# A nanobody against a cytosolic protein from Psychroflexus

A lone phenylalanine on a β-strand stood out in this site on a cytosolic protein from Psychroflexus. The rest was helix and loop, mixing acidic, basic, polar and aliphatic side chains. All structures and binding effects described here were computed, and none was measured.

Target: MGLIDKIFGKKETEESQNPSLWKKLTSTDQINVIKDLSKDKKIIIFKHSTRCGISGMVWRQFQSKVKDREDVLYFYVDILAHRDVSDALMHEFQVIHQSPQLIILDNELVVSHASHSAINAIDF

Starting nanobody: EVQLVESGGGLVQTGDSLRLSCAASGSIVSRSSMAWFRQAPGKQRELVARVTVDGRASYADFAKVRFTISRDTAKQTVYLQMSSLRPEDTAVYYCAVIDDVDLYWGQGTQVTVSS

Predicted complex (target, then binder):
């Protein structure tokens, strides 16, 4: 992956433009881990499709608003690659699946969720 | 490379106690959060307990009263003390390293609780 990837924004198709900030969820076992982590930190989960232009626009806008905070952990789900994780999040947290979708956890509970353009109006 | 070896499983009766051990390679226990998961037949694998690098423990609701996670950093070993065992605790118990949110698994040890 060379110069063409950098020129055409190959990083825009990756899980995050700031890899140290965003962690990718790829396994349903990780849902139990993030629930446990939510006892100490606020958990931000962004679900989106990498093949949907509207989802990508919302994702890019959201990333420009996100800051590296010690009290917050950021997770990303590619819903096309990991439908099992997306389904497990819906069942575990009782939030009907939408795309793109933001879910905020605190102390094992969903304290806020938003979908589509409403994602970028959320404060946390 | 991460190597985790669980031991201490077996067949026990309802009400018994059992201690599981997880020997970890290198200095993994000193540098990473460690966890126990379990998987009962036909069910999804579930977190039982986690211990952080600084020794703070957390538990799934079903485990809070009856199970205790602990560690010995000198031996690089993590323990799960299980008491008042019930048939529903029958499962394969897995030790795991949590590196950030990535999971690295041992091979598991079978615990069978008869009525």
């Amino acid at each position: 992956m060379g110069l063409i990837d950098k020129i055409f924004g190959k990083k825009e198709t990756e899980e995050s433009q700031n890899p140290s900030l965003w962690k990718k969820l790829t396994s349903t076992d990780q849902i139990n881990v993030i629930k446990d982590l939510s006892k100490d930190k606020k958990i931000i989960i962004f679900k989106h499709s990498t093949r949907c232009g509207i989802s990508g626009m919302v994702w890019r806008q959201f990333q420009s608003k996100v800051k590296d905070r010690e009290d917050v952990l950021y997770f990303y789900v590619d819903i096309l690659a990991h439908r099992d994780v997306s389904d497990a999040l819906m069942h575990e947290f009782q939030v009907i699946h939408q795309s793109p979708q933001l879910i905020i956890l605190d102390n094992e509970l969903v304290v806020s969720h938003a979908s589509h353009s409403a994602i970028n109006a959320i404060d946390f | 490379e991460v190597q985790l070896v669980e031991s201490g499983g077996g067949l026990v009766q309802t009400g018994d106690s059992l201690r599981l051990s997880c020997a970890a390679s290198g200095s993994i226990v000193s540098r990473s959060s460690m966890a126990w998961f379990r998987q009962a037949p036909g069910k999804q694998r579930e977190l039982v307990a986690r211990v952080t690098v600084d020794g703070r423990a957390s538990y799934a609701d079903f485990a809070k009263v009856r199970f205790t996670i602990s560690r010995d950093t000198a031996k690089q070993t993590v323990y799960l003390q299980m008491s008042s065992l019930r048939p529903e605790d029958t499962a394969v118990y897995y030790c795991a390293v949590i590196d950030d949110v990535d999971l690295y698994w041992g091979q598991g040890t079978q615990v069978t609780v008869s009525s």

Numbering ran sequentially along each chain, without an antibody scheme. The binder's CDR2 faced the target's Asp36, Lys39 and Asp40, while CDR3 reached Lys23, Asp29, Gln30, Val33 and the phenylalanine, Phe75. Each trial modified the incumbent, the best design up to that point, and was compared with it.

## CDR2 and CDR3 across the site

In trial 1, the binder with serine in place of Asp54 and glycine in place of Asp100 was predicted to be far weaker than the incumbent. Asp54 had made no steady contact, whereas Asp100 had formed a salt bridge with the target's Lys23. Losing that pair may have mattered, but the variant had no reliable pose to inspect.

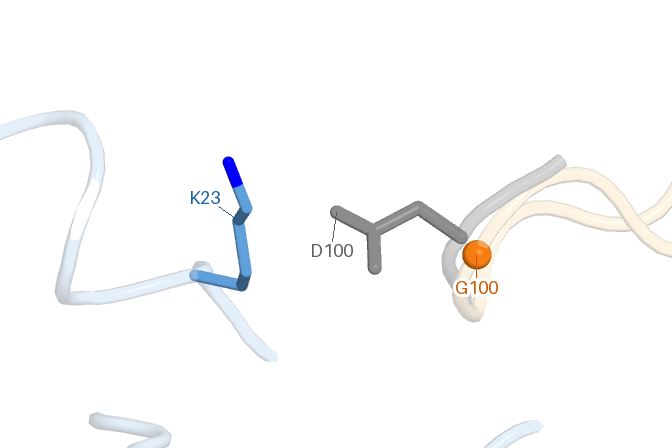
Glycine in place of Asp100 near Lys23, with the old side chain gray, the new residue orange and the target blue. Only one of the repeated predictions is pictured each time, with dashes for its possible hydrogen bonds; only those that persist from model to model count as bonds in the text.

Trial 2 put aspartate in place of Ser58, phenylalanine in place of Val101 and proline in place of Leu103, and the predicted interface was much worse. No dependable pose emerged. Ser58 had hydrogen-bonded to the target's Asp36, which an acid might repel, while Val101 had packed against its Phe75 and Leu103 against its Asp29 and Val33.

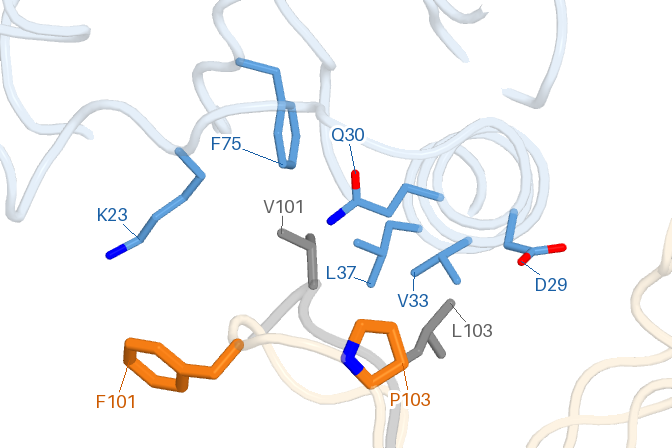
Phenylalanine and proline in place of Val101 and Leu103, laid onto the earlier pose near the target's Gln30, Val33 and Phe75.

Per the model, glutamine in place of Arg56 and arginine in place of Val101 probably impaired recognition severely in trial 3. The binder's position became uncertain. One swap removed the charge paired with the target's Asp40, and the other put a charge where valine had met its nonpolar Phe75.

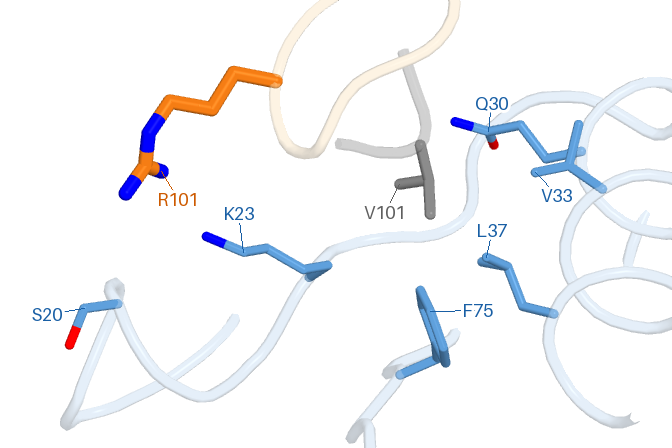
Arginine in place of Val101, laid onto the earlier pose near the target's Lys23, Val33 and Phe75.

In trial 4, computed binding with glutamate in place of Ser58 and proline in place of Ile98 was far weaker. With no credible pose, two explanations stayed open: an acid facing the target's Asp36, or a stiffened CDR3 backbone where isoleucine had packed against its Val33.

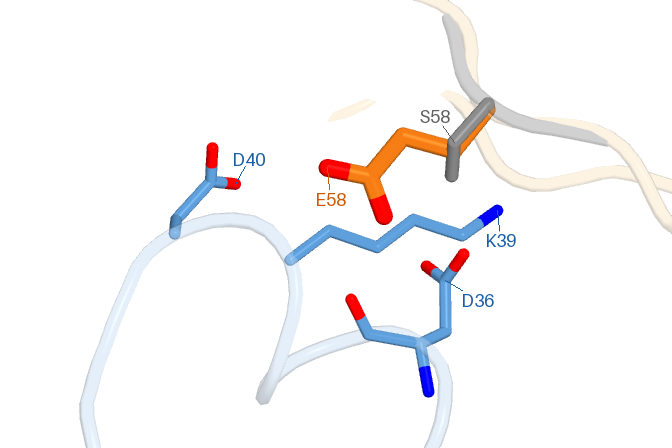
Glutamate in place of Ser58, laid onto the earlier pose beside the target's Asp36, Lys39 and Asp40.

Trial 5 combined arginine in place of Asp100, lysine in place of Asp102 and methionine in place of Leu103, and the predicted verdict was strongly destabilizing for binding. The complex could not be modelled reliably. Reversing two CDR3 charges plausibly turned attraction to the target's Lys23 into repulsion, though methionine's share was unknown.

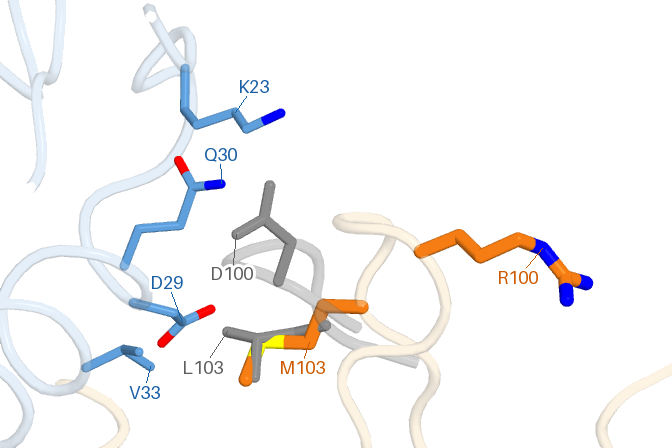
Methionine and arginine in place of Leu103 and Asp100, laid onto the earlier pose near the target's Lys23, Asp29 and Val33.

With alanine in place of Leu103 in trial 6, predicted affinity fell sharply. Leucine had covered the target's Asp29 and Val33, and this swap alone left no trustworthy pose. A methyl group was presumably too small to maintain that packing.

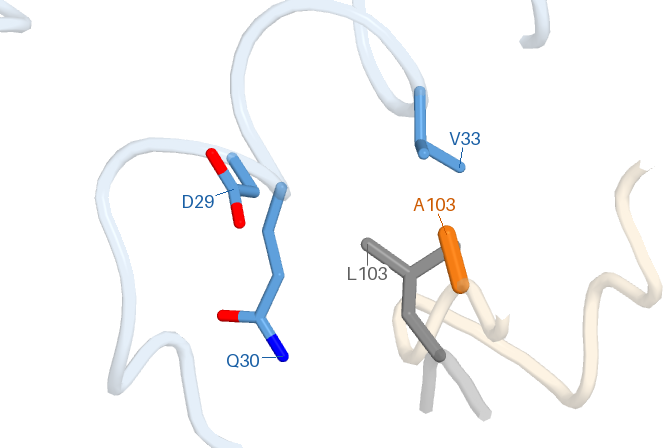
Alanine in place of Leu103, beside the target's Asp29, Gln30 and Val33.

Trial 7's binder, with phenylalanine in place of Arg50, histidine in place of Ser58 and tryptophan in place of Tyr59, was a far weaker predicted candidate. Arg50 and Ser58 had both bonded to the target's Asp36, and Tyr59 had made a backbone hydrogen bond with its Lys39. Bulky rings may have disrupted this polar network, and no clear pose remained.

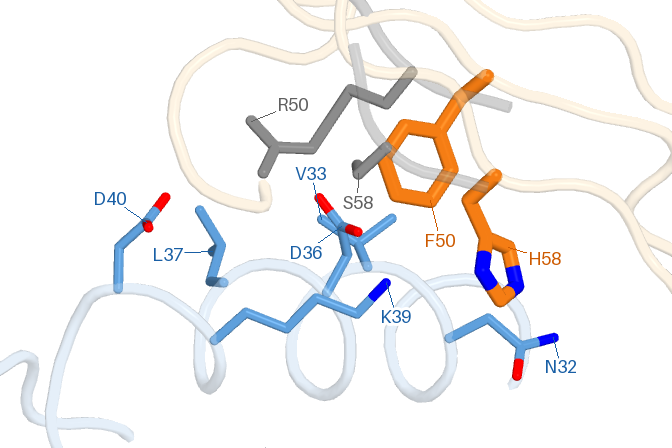
Phenylalanine and histidine in place of Arg50 and Ser58, near the target's Asp36, Lys39 and Asp40.

For tyrosine in place of Asp102, in trial 8, the modelled interface was much worse. Aspartate had only grazed the target's Gln30, so its contacts did not explain why the pose became unreliable.

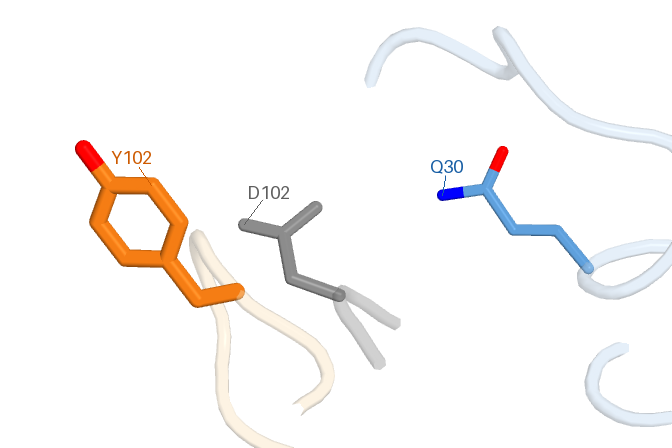
Tyrosine in place of Asp102, laid onto the earlier pose near the target's Gln30.

In trial 9, lysine in place of Arg56 and phenylalanine in place of Tyr59 probably enhanced recognition, according to the model. Lysine kept the salt bridge to the target's Asp40, while position 59 went from a backbone hydrogen bond with its Lys39 to a glancing touch. These contacts did not account for the gain. Both swaps entered the incumbent.

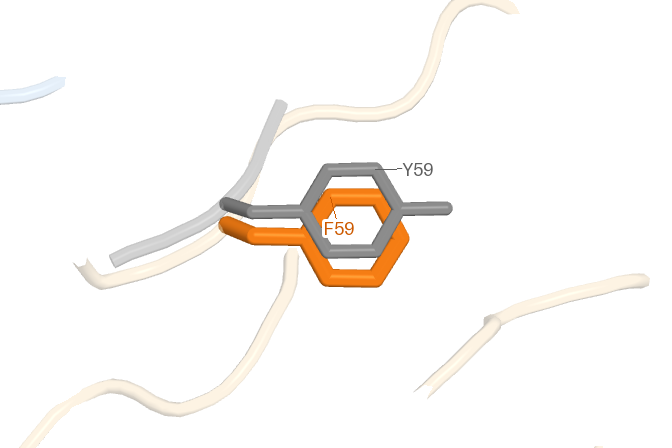
Phenylalanine in place of Tyr59, with no target residue close enough to draw.

## The surface around the target's Val33 and its flanks

Trial 10 put leucine in place of both Phe59 and Val101, and phenylalanine in place of Leu103, and predicted binding was stronger. Leu59 remained peripheral, and Phe103 covered the same target residues as leucine had. Leu101 kept the backbone hydrogen bond to the target's Gln30 and extended its packing from Phe75 to Lys23 and Val33, which may have helped.

The pose also shifted. The binder's Leu47 and Asp100 gained backbone hydrogen bonds with the target's Asn32 and Lys23, respectively, although its Lys64 approached the target's like-charged Lys39. All three swaps were carried forward.

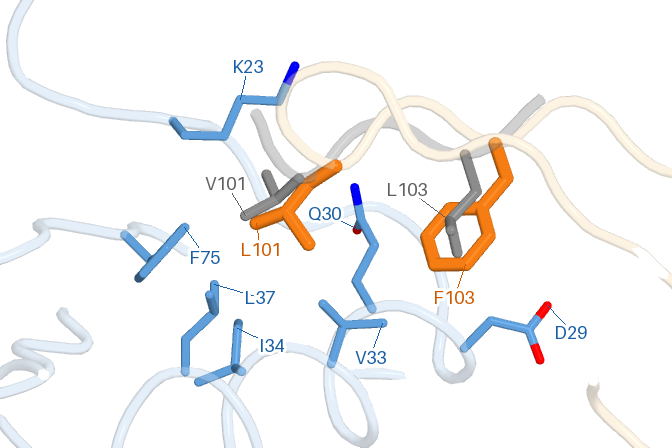
Leucine and phenylalanine in place of Val101 and Leu103, near the target's Lys23, Gln30, Val33 and Phe75.

For trial 11, with methionine in place of Arg50, alanine in place of Asp100 and asparagine in place of Phe103, the computed verdict was roughly neutral. The binder, however, lay in a different pose. Met50 met the target's Asp87 and Met90, Ala100 met its Ile79 and Arg83, and both Ala100 and Asn103 hydrogen-bonded with its His97. The tie therefore did not show that the original site tolerated these swaps, and the incumbent stayed.

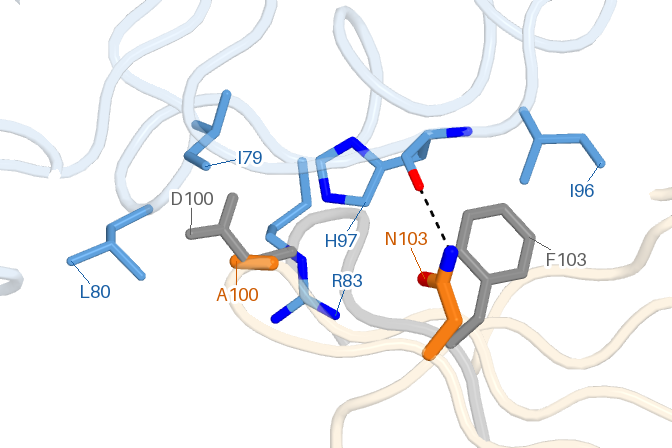
Alanine and asparagine in place of Asp100 and Phe103 near the target's Ile79, Arg83 and His97, with the old binder laid onto the new pose.

With isoleucine in place of Phe103 in trial 12, predicted affinity rose. Isoleucine still packed against the target's Asp29 and Gln30, while the binder's Ile98 took over contact with Val33. Binder residues 100 to 102 lost some contacts with the target's Lys23, so the gain may have reflected a better fit of the smaller hydrophobic side chain. The swap was kept.

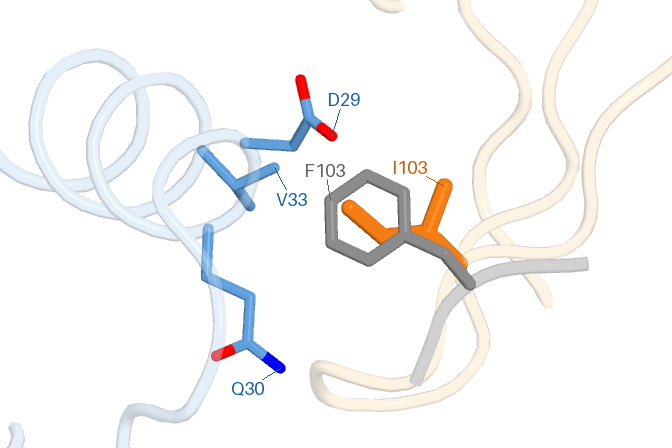
Isoleucine in place of Phe103, beside the target's Asp29, Gln30 and Val33.

The binder in trial 13, with asparagine in place of Lys56 and serine in place of Ile103, was predicted to be far weaker. It had no convincing pose. Losing the charge paired with the target's Asp40 could have contributed, as could shrinking the side chain over its Asp29 and Gln30.

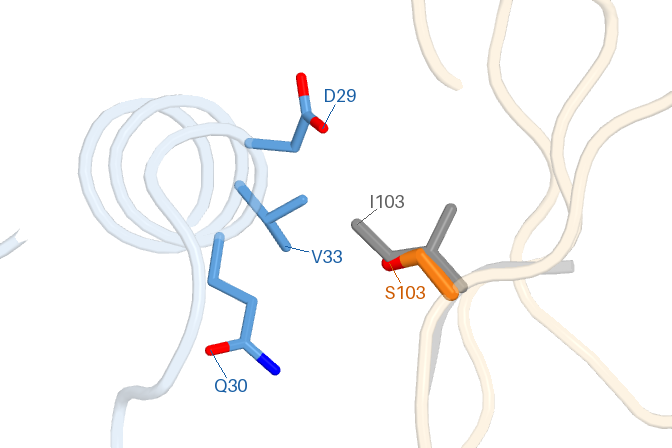
Serine in place of Ile103, laid onto the earlier pose near the target's Asp29, Gln30 and Val33.

## The edges facing the target's Lys39 and Lys23

For asparagine in place of Ser58, in trial 14, the predicted interface was worse. Serine had hydrogen-bonded to both Asp36 and Lys39 of the target. Asparagine packed against both but bonded only to Asp36, suggesting that the compact hydroxyl bridged them better.

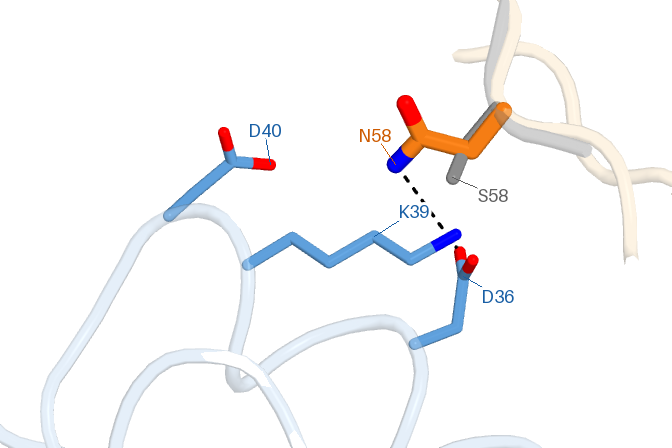
Asparagine in place of Ser58, beside the target's Asp36, Lys39 and Asp40.

Per the model, glutamate in place of Asp100 and isoleucine in place of Leu101 probably improved recognition in trial 15. Glutamate preserved the salt bridge to the target's Lys23. Isoleucine retained the backbone bond to its Gln30 and the packing against Val33 and Phe75, and added packing against Leu25, Gln30 and Ile34. That fuller fit was a plausible cause, though neither swap was tested alone. Both joined the incumbent.

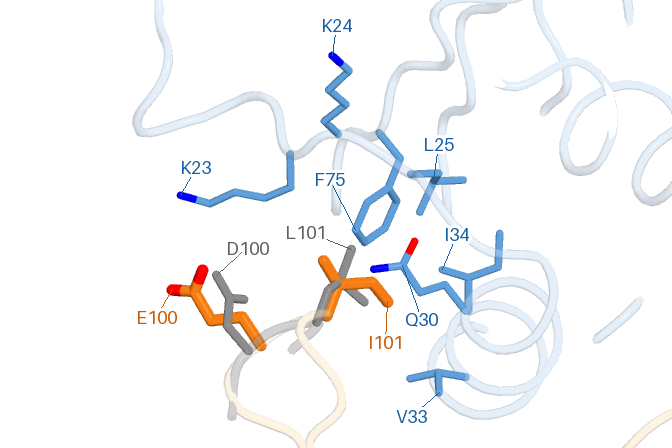
Isoleucine and glutamate in place of Leu101 and Asp100, near the target's Lys23, Leu25, Ile34 and Phe75.

Predicted binding in trial 16, with asparagine in place of Ser58 and valine in place of Ile101, was weaker. Position 58 again lost its hydrogen bond to the target's Lys39, as did Leu59 its backbone bond. Valine fell short of the target's Leu25 and Ile34, but its cost was unclear because asparagine had already been unfavorable alone.

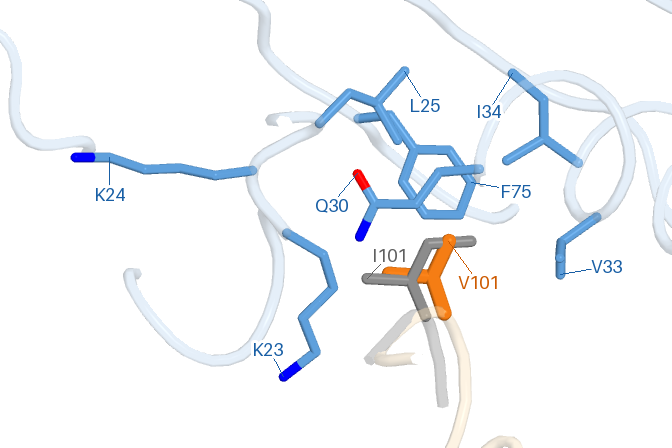
Valine in place of Ile101, near the target's Leu25, Val33, Ile34 and Phe75.

## The CDR3 loop and its CDR2 neighbor

Trial 17 put tryptophan in place of Asp102, and the predicted verdict was destabilizing for binding. A marginal contact with the target's Gln30 gave way to packing against its Lys11. That did not explain the loss, but both aromatics tried alone here had now fared worse than aspartate.

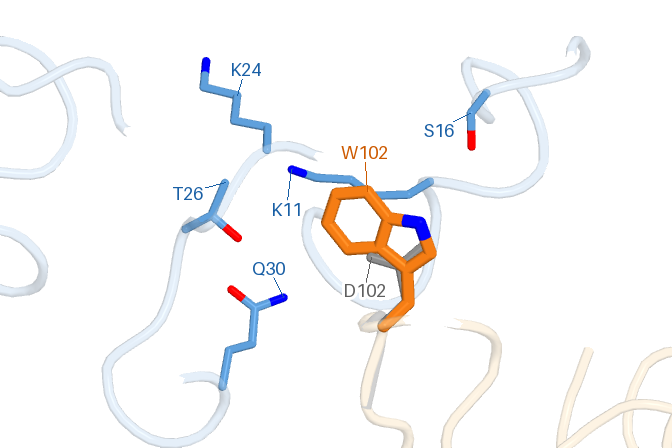
Tryptophan in place of Asp102 near the target's Lys11 and Gln30, with the old binder laid onto the new pose.

With tryptophan in place of Ile101 in trial 18, computed affinity dropped steeply. The backbone bond to the target's Gln30 survived and the ring packed against its Lys23 and Phe75, but packing against Leu25, Gln30, Val33 and Ile34 was lost. The broad indole apparently could not settle where isoleucine had.

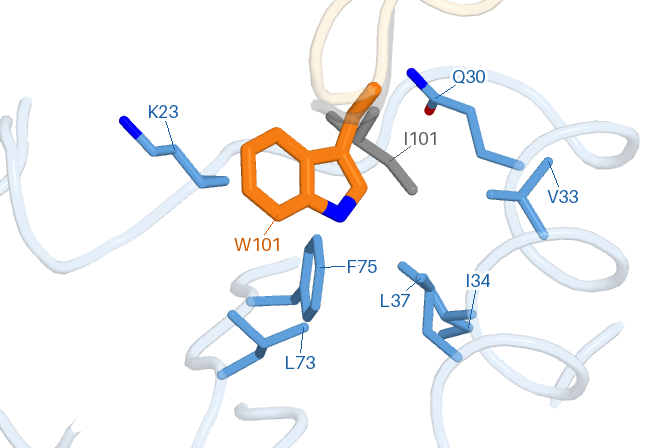
Tryptophan in place of Ile101, near the target's Lys23, Val33, Ile34 and Phe75.

In trial 19, the binder with serine in place of Arg50 and phenylalanine in place of Asp102 was a far weaker predicted candidate. It adopted a different pose, in which Ser50 hydrogen-bonded to the target's His91 and Phe102 had no steady partner. Either the lost salt bridge to the target's Asp36 or the aromatic at 102 could have been responsible.

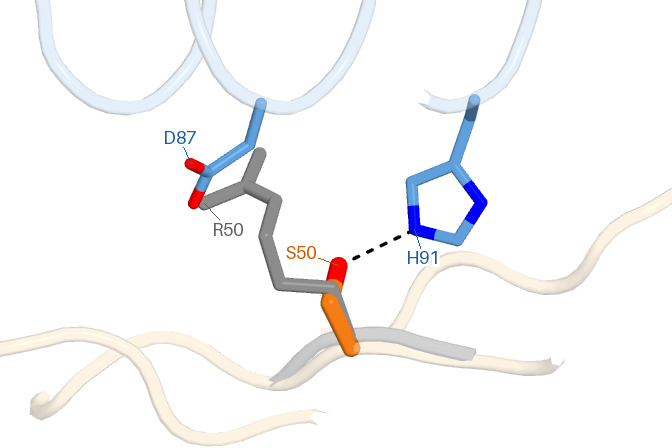
Serine in place of Arg50 near the target's Asp87 and His91, with the old binder laid onto the new pose.

## The whole interface

The best design came from trial 15. It was predicted to bind far better than the start, with a confidently modelled interface, and differed from it by Lys56, Leu59, Glu100, Ile101 and Ile103.

Final nanobody: EVQLVESGGGLVQTGDSLRLSCAASGSIVSRSSMAWFRQAPGKQRELVARVTVDGKASLADFAKVRFTISRDTAKQTVYLQMSSLRPEDTAVYYCAVIDEIDIYWGQGTQVTVSS

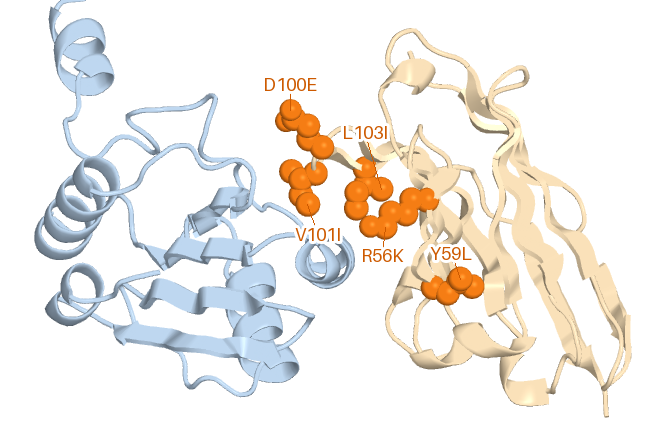
The final complex, with the target pale blue, the binder pale orange and side chains that differ from the start as orange spheres.

The predictions favored medium-sized aliphatic side chains in CDR3: isoleucine at 101 against the target's Leu25, Val33, Ile34 and Phase-free hydrophobic Phe75, and at 103 across its Asp29, Gln30 and Val33, with the binder's Ile98 alongside.

Around that core, the favored designs matched charges. The binder's Arg45, Arg50 and Lys56 paired with the target's Asp29, Asp36 and Asp40, respectively, and an acid at 100 paired with its Lys23. These pairs were never broken singly, so their individual worth remained uncertain. A small hydroxyl at binder position 58 best bridged the target's Asp36 and Lys39.

On single swaps, the predictions argued against asparagine at 58, tryptophan at 101, tyrosine or tryptophan in place of Asp102, and alanine at 103. Combined swaps gave weaker grounds for avoiding acids at 58, proline in CDR3 and positive charges at 100 to 102.